Fitting a nanobody to a helical face of a DUF4142 protein

A binder for this site on a DUF4142 domain-containing protein from Bacteroidota faced a mixed chemical problem. The helices presented methionine, phenylalanine and alanine among polar and charged side chains, so oily surface had to be covered without stranding groups that prefer water.

Target sequence: MKKIFALLPAFCFMLIACNDRNDTTTTENTSNTGTSTNTTVDANANTSTTADANSSTTNNVVTDEKSTEFLKKATNSGMAEVQLAKLAQQKATIDAVKNFAAMLERDHSAANQQVKSLADQRHVDVPATISDDKQKMYNDMQKKSGKAFDKEYISMMVKSHNDGISLFENTRSNASDIDVKNFADKTLPTLKMHLDSAKAIQKRYW

Starting nanobody: QVQLQESGGGLVQAGGSLRLSCAASGSTLSTDTVGWYRQAPGKQREFVAISMGGTTAFAGSVKGRFTISRDNAKNTVYLQMNSLEPEDTAVYYCNVLSGGKLYWGQGTQVTVSA

Predicted structure:
């Protein structure tokens, strides 16, 4: 018999500052909205290919097939990695694994916003939810517990970051859309540090 | 804007020790992820160590010989290197992930003589 607690209320409303916005933003995807839609810039973005678009109507940013493939794959994988990182922060039992997952959630959430902006400007149809195979991976991980969860999460992150680095390197080298190439180039150092971290954790515990 | 400055490199005989410092401005190292990398002449930069939220991990080549500590009042992370070997000779760089972006220091030379 013991068990009494207090509870306590909410907090307030702080104000506009609190409305810093953003938070409810999930709906906002502010970036999303703000972006381009307003778009005046679009005109510039289609430069590379083209110059040509003499008439250039209301232009979409023109992109190439390699960049389109990248935007679709990066969207799917990036969403899955954020979901898995949130799960690992809740379920992992090793502090290094929890802290690694927090780093991944932060960094991949930032990268995902940039991928979404690039895709929206180019009217590339990217998935709105993770693919069935990624959903199955998440569901399978949700059933694991204890150190088995931690081991499998880190192993999965080593593999997914190797695959992601290959995708980003290929895009940097072979796409023709300069904004997509630059994003891949600027993101690669972060992905490589993620991989190094995952391998170091893996070696320490398994 | 984040700026990093490494120091503490130098010449040391094999078996000796050095402590490298990574001091930051524009970032709070106690809450950011900090890494140490090294690059020997003619080789690619390689991972040495990382500190994530107070937890650490190390490359296998330095395990047991290197440790990381922090001085939050000085906003500085240290890499203590013991039992140094000639193969540890390299330029050592720290980096920090802050705000989703990776920032690098300029590097400090470590030379381990046989």
């Amino acid at each position: 018999m013991k068990k009494i607690f207090a509870l306590l209320p909410a907090f307030c409303f702080m104000l506009i500052a609190c409305n810093d916005r953003n938070d409810t933003t999930t709906t906002e995807n502010t970036s999303n909205t703000g972006t381009s839609t307003n778009t005046t810039v679009d005109a510039n973005a289609n430069t590379s290919t083209t110059a040509d678009a003499n008439s250039s109507t209301t232009n979409n940013v023109v992109t190439d097939e390699k960049s389109t493939e990248f935007l679709k794959k990066a969207t799917n994988s990036g969403m899955a990695e954020v979901q898995l990182a949130k799960l690992a922060q809740q379920k992992a039992t090793i502090d290094a694994v929890k802290n690694f997952a927090a780093m991944l959630e932060r960094d991949h959430s930032a990268a995902n916003q940039q991928v979404k902006s690039l895709a929206d400007q180019r009217h590339v149809d990217v998935p709105a939810t993770i693919s069935d195979d990624k959903q199955k991976m998440y569901n399978d991980m949700q059933k694991k517990s204890g150190k088995a969860f931690d081991k499998e999460y880190i192993s999965m992150m080593v593999k997914s970051h190797n695959d992601g680095i290959s995708l980003f390197e290929n895009t940097r080298s072979n796409a023709s859309d300069i904004d997509v190439k630059n994003f891949a180039d600027k993101t690669l150092p972060t992905l490589k540090m993620h991989l190094d971290s995952a391998k170091a954790i893996q070696k320490r515990y398994w | 804007q984040v700026q990093l400055q490494e120091s503490g490199g130098g010449l040391v005989q094999a078996g000796g020790s050095l402590r490298l410092s990574c001091a930051a401005s524009g970032s709070t190292l106690s809450t950011d992820t900090v890494g140490w990398y090294r690059q020997a002449p003619g080789k690619q930069r390689e991972f040495v160590a990382i500190s994530m939220g107070g937890t650490t991990a190390f490359a296998g080549s330095v395990k047991g010989r290197f440790t990381i500590s922090r001085d939050n009042a000085k906003n500085t992370v240290y890499l203590q290197m013991n039992s140094l070997e000639p193969e540890d000779t390299a330029v050592y760089y720290c980096n920090v992930l802050s705000g989703g972006k990776l920032y690098w220091g300029q590097g400090t030379q470590v030379t381990v003589s046989a």

Every structure and binding effect described here was computed, and none was measured. Numbering ran sequentially along each chain, without an antibody scheme. Each candidate was built from, and compared with, the best design so far, called the parent.

The first candidate carried p.Ile50Leu in CDR2, where the binder's isoleucine had packed against target Met193. It was predicted to engage the target far less tightly than the parent. The pose shifted, Leu50 lay against target Ser197, and the backbone hydrogen bond from binder Met52 to target Asn99 disappeared. Because these side chains are isomers, the position of the branch probably mattered more than oiliness.

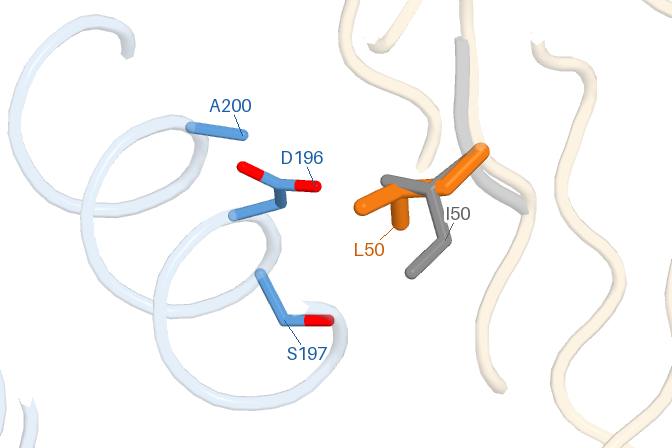
The p.Ile50Leu site near target Asp196, Ser197 and Ala200, with the old side chain gray, the new one orange and target residues blue. Each close-up shows one of several predicted models, with close polar atoms joined by dashes; the discussion ignores those that don't recur across predictions.

The next candidate combined p.Gly35Ala in CDR1 with p.Leu102Trp in CDR3. The glycine had grazed target Met193, and the leucine had covered Pro189 and Met193. The pair greatly weakened predicted binding. In a different pose, Trp102 met target Met103 and Arg106, while Ala35 had no steady partner. Added bulk at either position may have prevented the original fit.

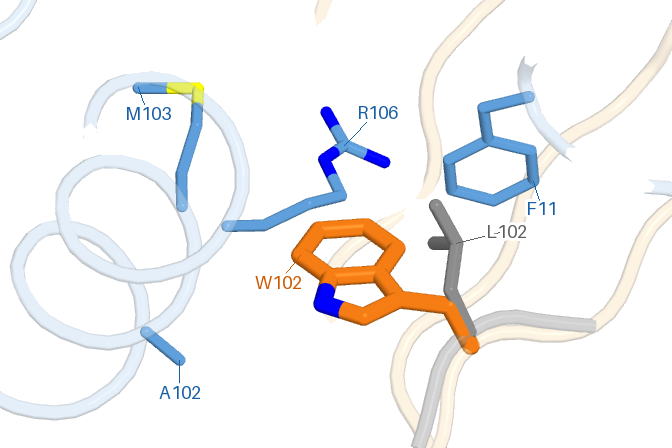
The p.Leu102Trp site with target Met103 and Arg106.

The edit p.Met52Leu replaced a CDR2 methionine that packed on target Phe100 and Ile201 and hydrogen-bonded through its backbone to Asn99. This variant engaged the target less strongly than the parent in the model. Leu52 kept that bond and the Phe100 contact but missed Ile201, and binder Thr55 lost its own bond to Asn99. A longer, unbranched chain apparently fitted better between the helices.

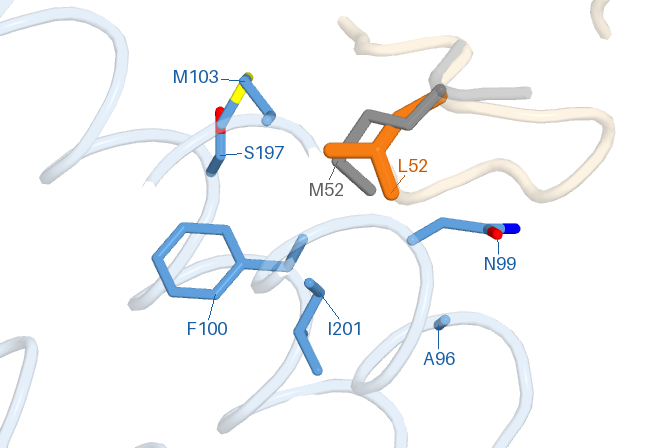
The p.Met52Leu site with target Asn99, Phe100 and Ile201.

Another candidate joined p.Thr33Glu, p.Met52Phe, p.Asn95Thr and p.Leu102Ile. In the parent, Thr33 touched target Met103, Met52 touched Asn99, Phe100 and Ile201, and Asn95 and Leu102 both met Met193. This binder was expected to hold the target far less tightly. No reliable pose emerged, so the contacts could not identify a culprit.

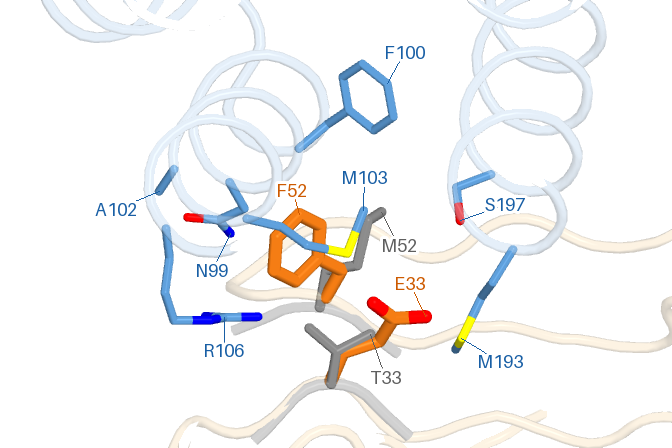
The p.Met52Phe and p.Thr33Glu sites, overlaid on the parent's pose, with target Phe100, Met103 and Arg106.

The edits p.Val34Gln, p.Ile50Leu, p.Thr55Glu and p.Phe58Leu came together. Val34 and Phe58 had only brushed the target, Ile50 had packed on its Met193, and Thr55 had rested on its Asp95 and Ala96 while bonding to Asn99. The set sharply weakened modelled binding. Glu55 formed a salt bridge with target Arg204, but the pose shifted and binder Thr33, Tyr37 and Phe47 lost packing. The new charge pair apparently could not compensate, and Leu50 had already been costly alone.

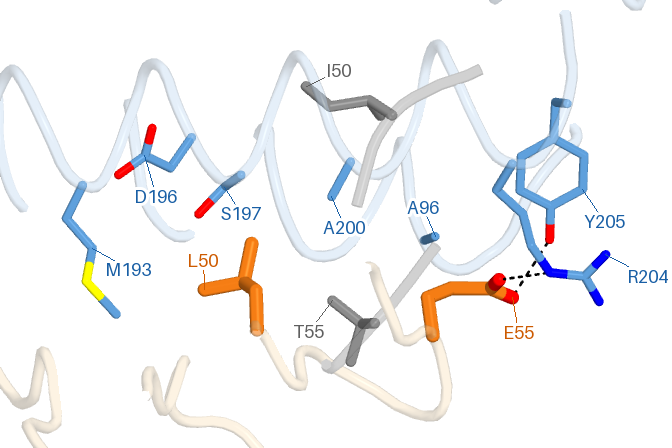
The p.Thr55Glu and p.Ile50Leu sites with target Met193, Ser197, Arg204 and Tyr205.

The single edit p.Thr55Ile exchanged the CDR2 hydroxyl that bonded to target Asn99 for an ethyl group. The variant was computed to bind far less strongly than the parent, and it had no dependable pose. A larger side chain unable to hydrogen-bond was probably ill suited to this polar spot.

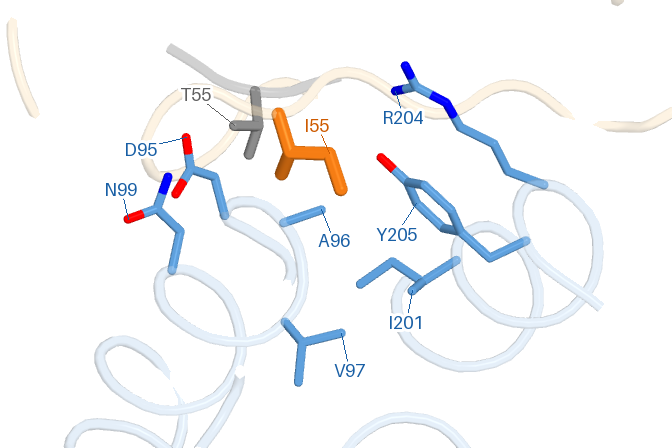
The p.Thr55Ile site, overlaid on the parent's pose, with target Asp95, Ala96 and Asn99.

Next came p.Ile50Glu, p.Phe58Tyr, p.Gly100Glu and p.Leu102Tyr. The isoleucine and leucine had both covered target Met193, while Phe58 skimmed target Ala200 and Gly100 skimmed Asp107 and Thr190. The binder bearing them was predicted to engage far less tightly, and its position was uncertain. Burying a carboxylate against Met193 was one plausible cost, although no edit was isolated.

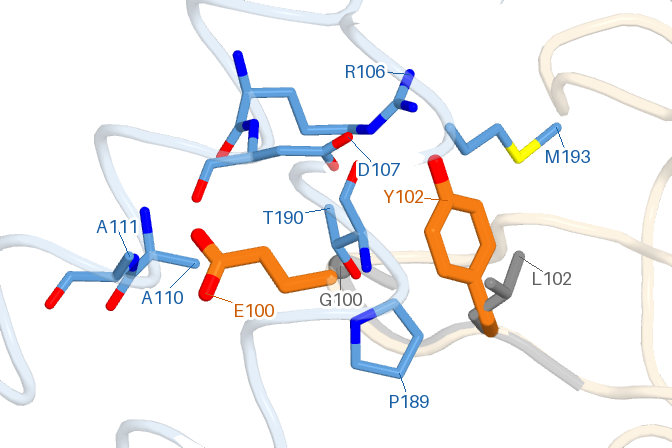
The p.Leu102Tyr and p.Gly100Glu sites, overlaid on the parent's pose, with target Asp107, Pro189 and Met193.

A further candidate paired p.Gly35Ala, beside target Met193, with p.Leu97Phe, whose CDR3 leucine had spanned target Met103, Thr190 and Met193. These edits greatly weakened computed binding. The nanobody docked differently, with Phe97 against target Arg106 and Asp107 and Ala35 lacking steady contact. Either the ring or the added methyl may have crowded the center of the interface.

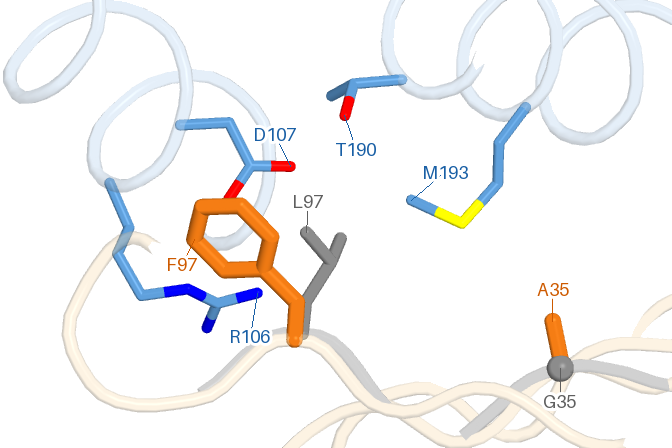
The p.Leu97Phe and p.Gly35Ala sites with target Arg106, Asp107 and Met193.

The combination of p.Thr55Asn and p.Gly100Tyr altered the threonine bonded to target Asn99 and the glycine near target Asp107 and Thr190. This variant bound far less strongly than the parent in the prediction and yielded no trustworthy pose. Asparagine can hydrogen-bond, but its amide may have been too large here, and the tyrosine's share was unknown.

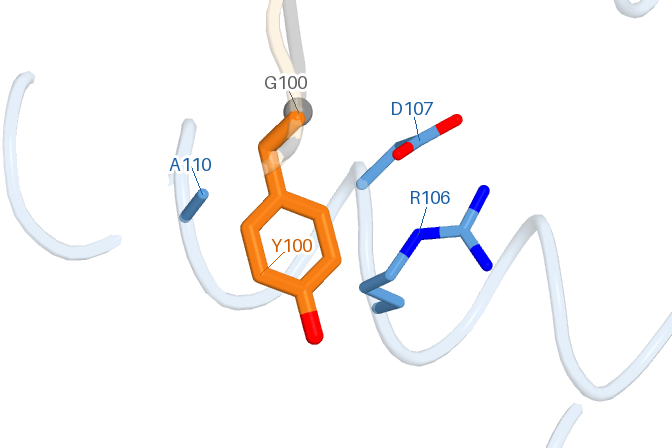
The p.Gly100Tyr site, overlaid on the parent's pose, with target Arg106, Asp107 and Ala110.

The edit p.Thr55Ser removed a methyl from the residue beside target Asp95, Ala96 and Asn99. This binder was predicted to engage the target more tightly and became the parent. In a shifted pose, Ser55 kept the Asn99 hydrogen bond and added one to the backbone of target Asp95, while binder Met52 gained packing on Asn99. Given the results with isoleucine, asparagine and glutamate, the position seemed to need a hydroxyl with minimal bulk.

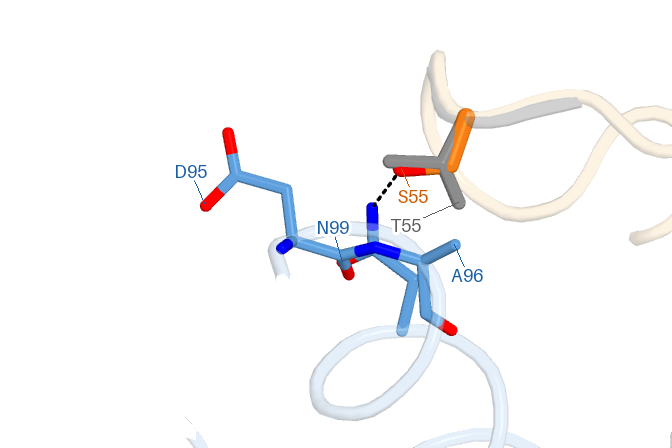
The p.Thr55Ser site with target Asp95, Ala96 and Asn99.

On this parent, p.Thr31Gly, p.Thr33Ser, p.Ala57Val and p.Leu102Met were made together. Thr31 had grazed target Arg106, and Thr33 had bonded to it while touching Met103. Ala57 had rested on target Ala200, and Leu102 on Pro189 and Met193. The group strengthened predicted binding and was carried forward. The pose shifted, Ser33 and Met102 kept their predecessors' partners, and Val57 also reached target Ile201, although binder Ile50 and Asn95 lost some packing. Valine's extra nonpolar surface may have helped, but the credit belonged to the set.

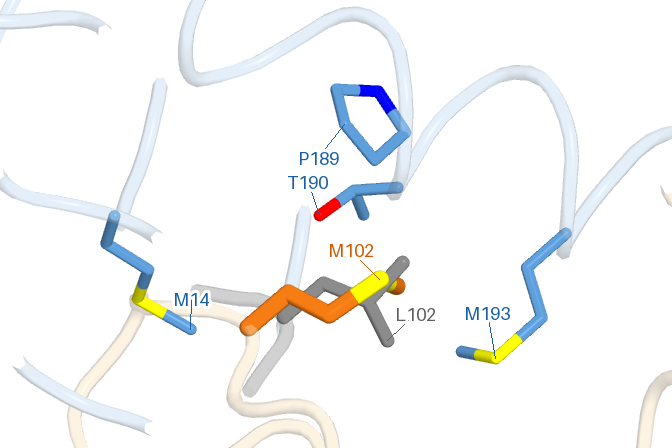
The p.Leu102Met site with target Pro189, Thr190 and Met193.

The edits p.Asp32Leu in CDR1 and p.Lys101Leu in CDR3 replaced charged residues that had no steady target partners. The variant was modelled to engage more strongly and became the parent. Leu101 packed on target Lys186, and Leu32 brushed Arg106. As the pose shifted, binder Ile50, Asn95 and Leu97 gained packing on target Ser197, Met193 and Met103, respectively. Better seating or the removal of a positive charge near Lys186 could have contributed.

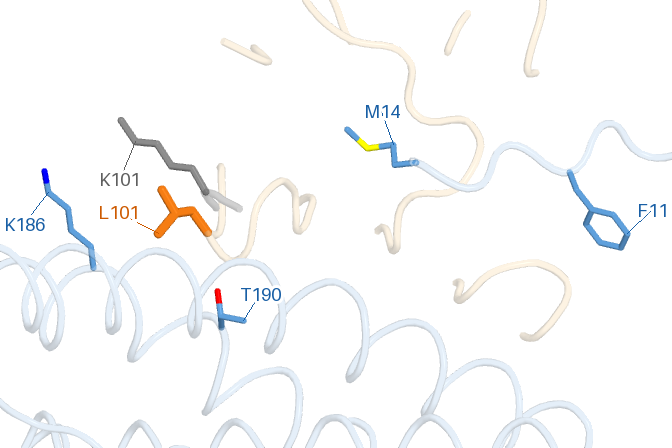
The p.Lys101Leu site with target Lys186 and Thr190.

The edit p.Leu101Gly then deleted the side chain lying on target Lys186. This binder was expected to engage about as tightly as the parent, which was retained. The Lys186 contact vanished along with a few others, while the backbone of binder Gly99 bonded to target Asp107. Leucine's packing therefore seemed dispensable, or was offset by the new bond.

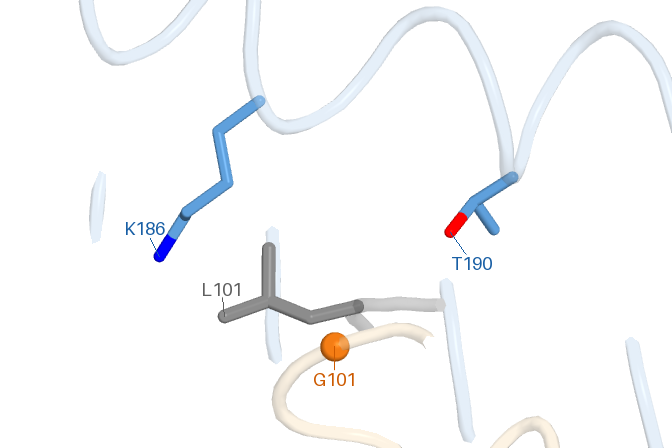
The p.Leu101Gly site with target Lys186 and Thr190.

Another candidate carried p.Phe58Leu and p.Gly100Tyr. The phenylalanine had skimmed target Ala200, and the glycine's backbone had bonded to target Thr190. The pair left predicted binding about as it was and was not adopted. Tyr100 kept the bond and packed into a target patch including Ala110, Gln114 and Phe183. However, binder Tyr37 and Phe47 lost packing and Met52 lost its Asn99 bond, perhaps cancelling the gain.

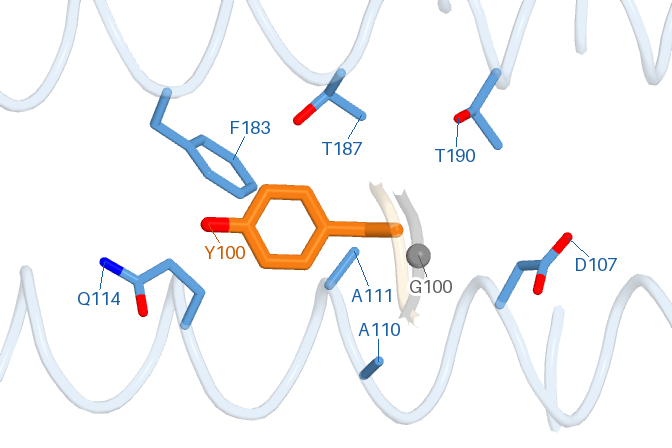
The p.Gly100Tyr site with target Ala110, Gln114, Phe183 and Thr190.

The edits p.Gly53Ala, p.Phe58Met, p.Leu97Phe and p.Leu101Glu were also combined. Gly53 and Phe58 had lightly touched target Asn99 and Ala200, Leu97 had spanned target Met103, Asp107, Thr190 and Met193, and Leu101 had met Lys186. The variant was computed to engage less strongly than the parent. Glu101 formed a salt bridge with Lys186, but Phe97 missed both methionines, and binder Met52 lost its Asn99 bond. The central losses probably outweighed an exposed charge pair.

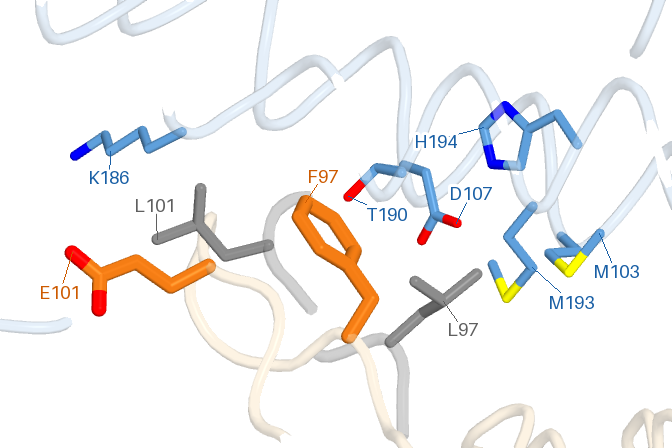
The p.Leu97Phe and p.Leu101Glu sites with target Met103, Lys186 and Met193.

The best design overall thus carried p.Thr31Gly, p.Asp32Leu, p.Thr33Ser, p.Thr55Ser, p.Ala57Val, p.Lys101Leu and p.Leu102Met. It was predicted to bind far better than the starting nanobody, with a confidently modelled interface.

Its sequence: QVQLQESGGGLVQAGGSLRLSCAASGSTLSGLSVGWYRQAPGKQREFVAISMGGSTVFAGSVKGRFTISRDNAKNTVYLQMNSLEPEDTAVYYCNVLSGGLMYWGQGTQVTVSA

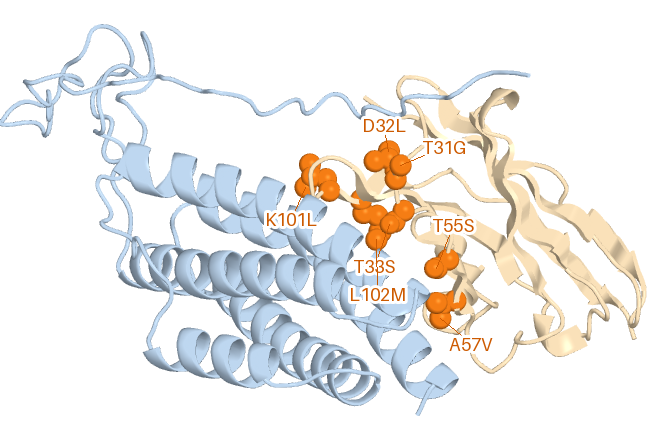
The whole final complex, with the target pale blue, the binder pale orange and side chains that differ from the start as orange spheres.

The predictions favored aliphatic side chains of matching shape over target Met103, Pro189 and Met193, supplied by binder Ile50, Leu97 and Met102. They also favored flexible Met52 against target Phe100, and the best design placed Val57 against Ala200 and Ile201. At the polar edges, small Ser55 suited target Asp95 and Asn99, Ser33 bonded to target Arg106, and framework Tyr37 bonded to target Asp196, with Phe47 packing alongside. Binder positions 100 and 101 appeared more tolerant.

The predictions argued against leucine at binder positions 50 and 52 and against enlarging position 55. Alanine at 35 and aromatic rings at 52, 97 or 102 also looked unpromising, though they were tested only in combinations. Neither new salt bridge rescued a candidate that had lost packing elsewhere, so the predictions favored preserving the central fit over adding charges at the rim.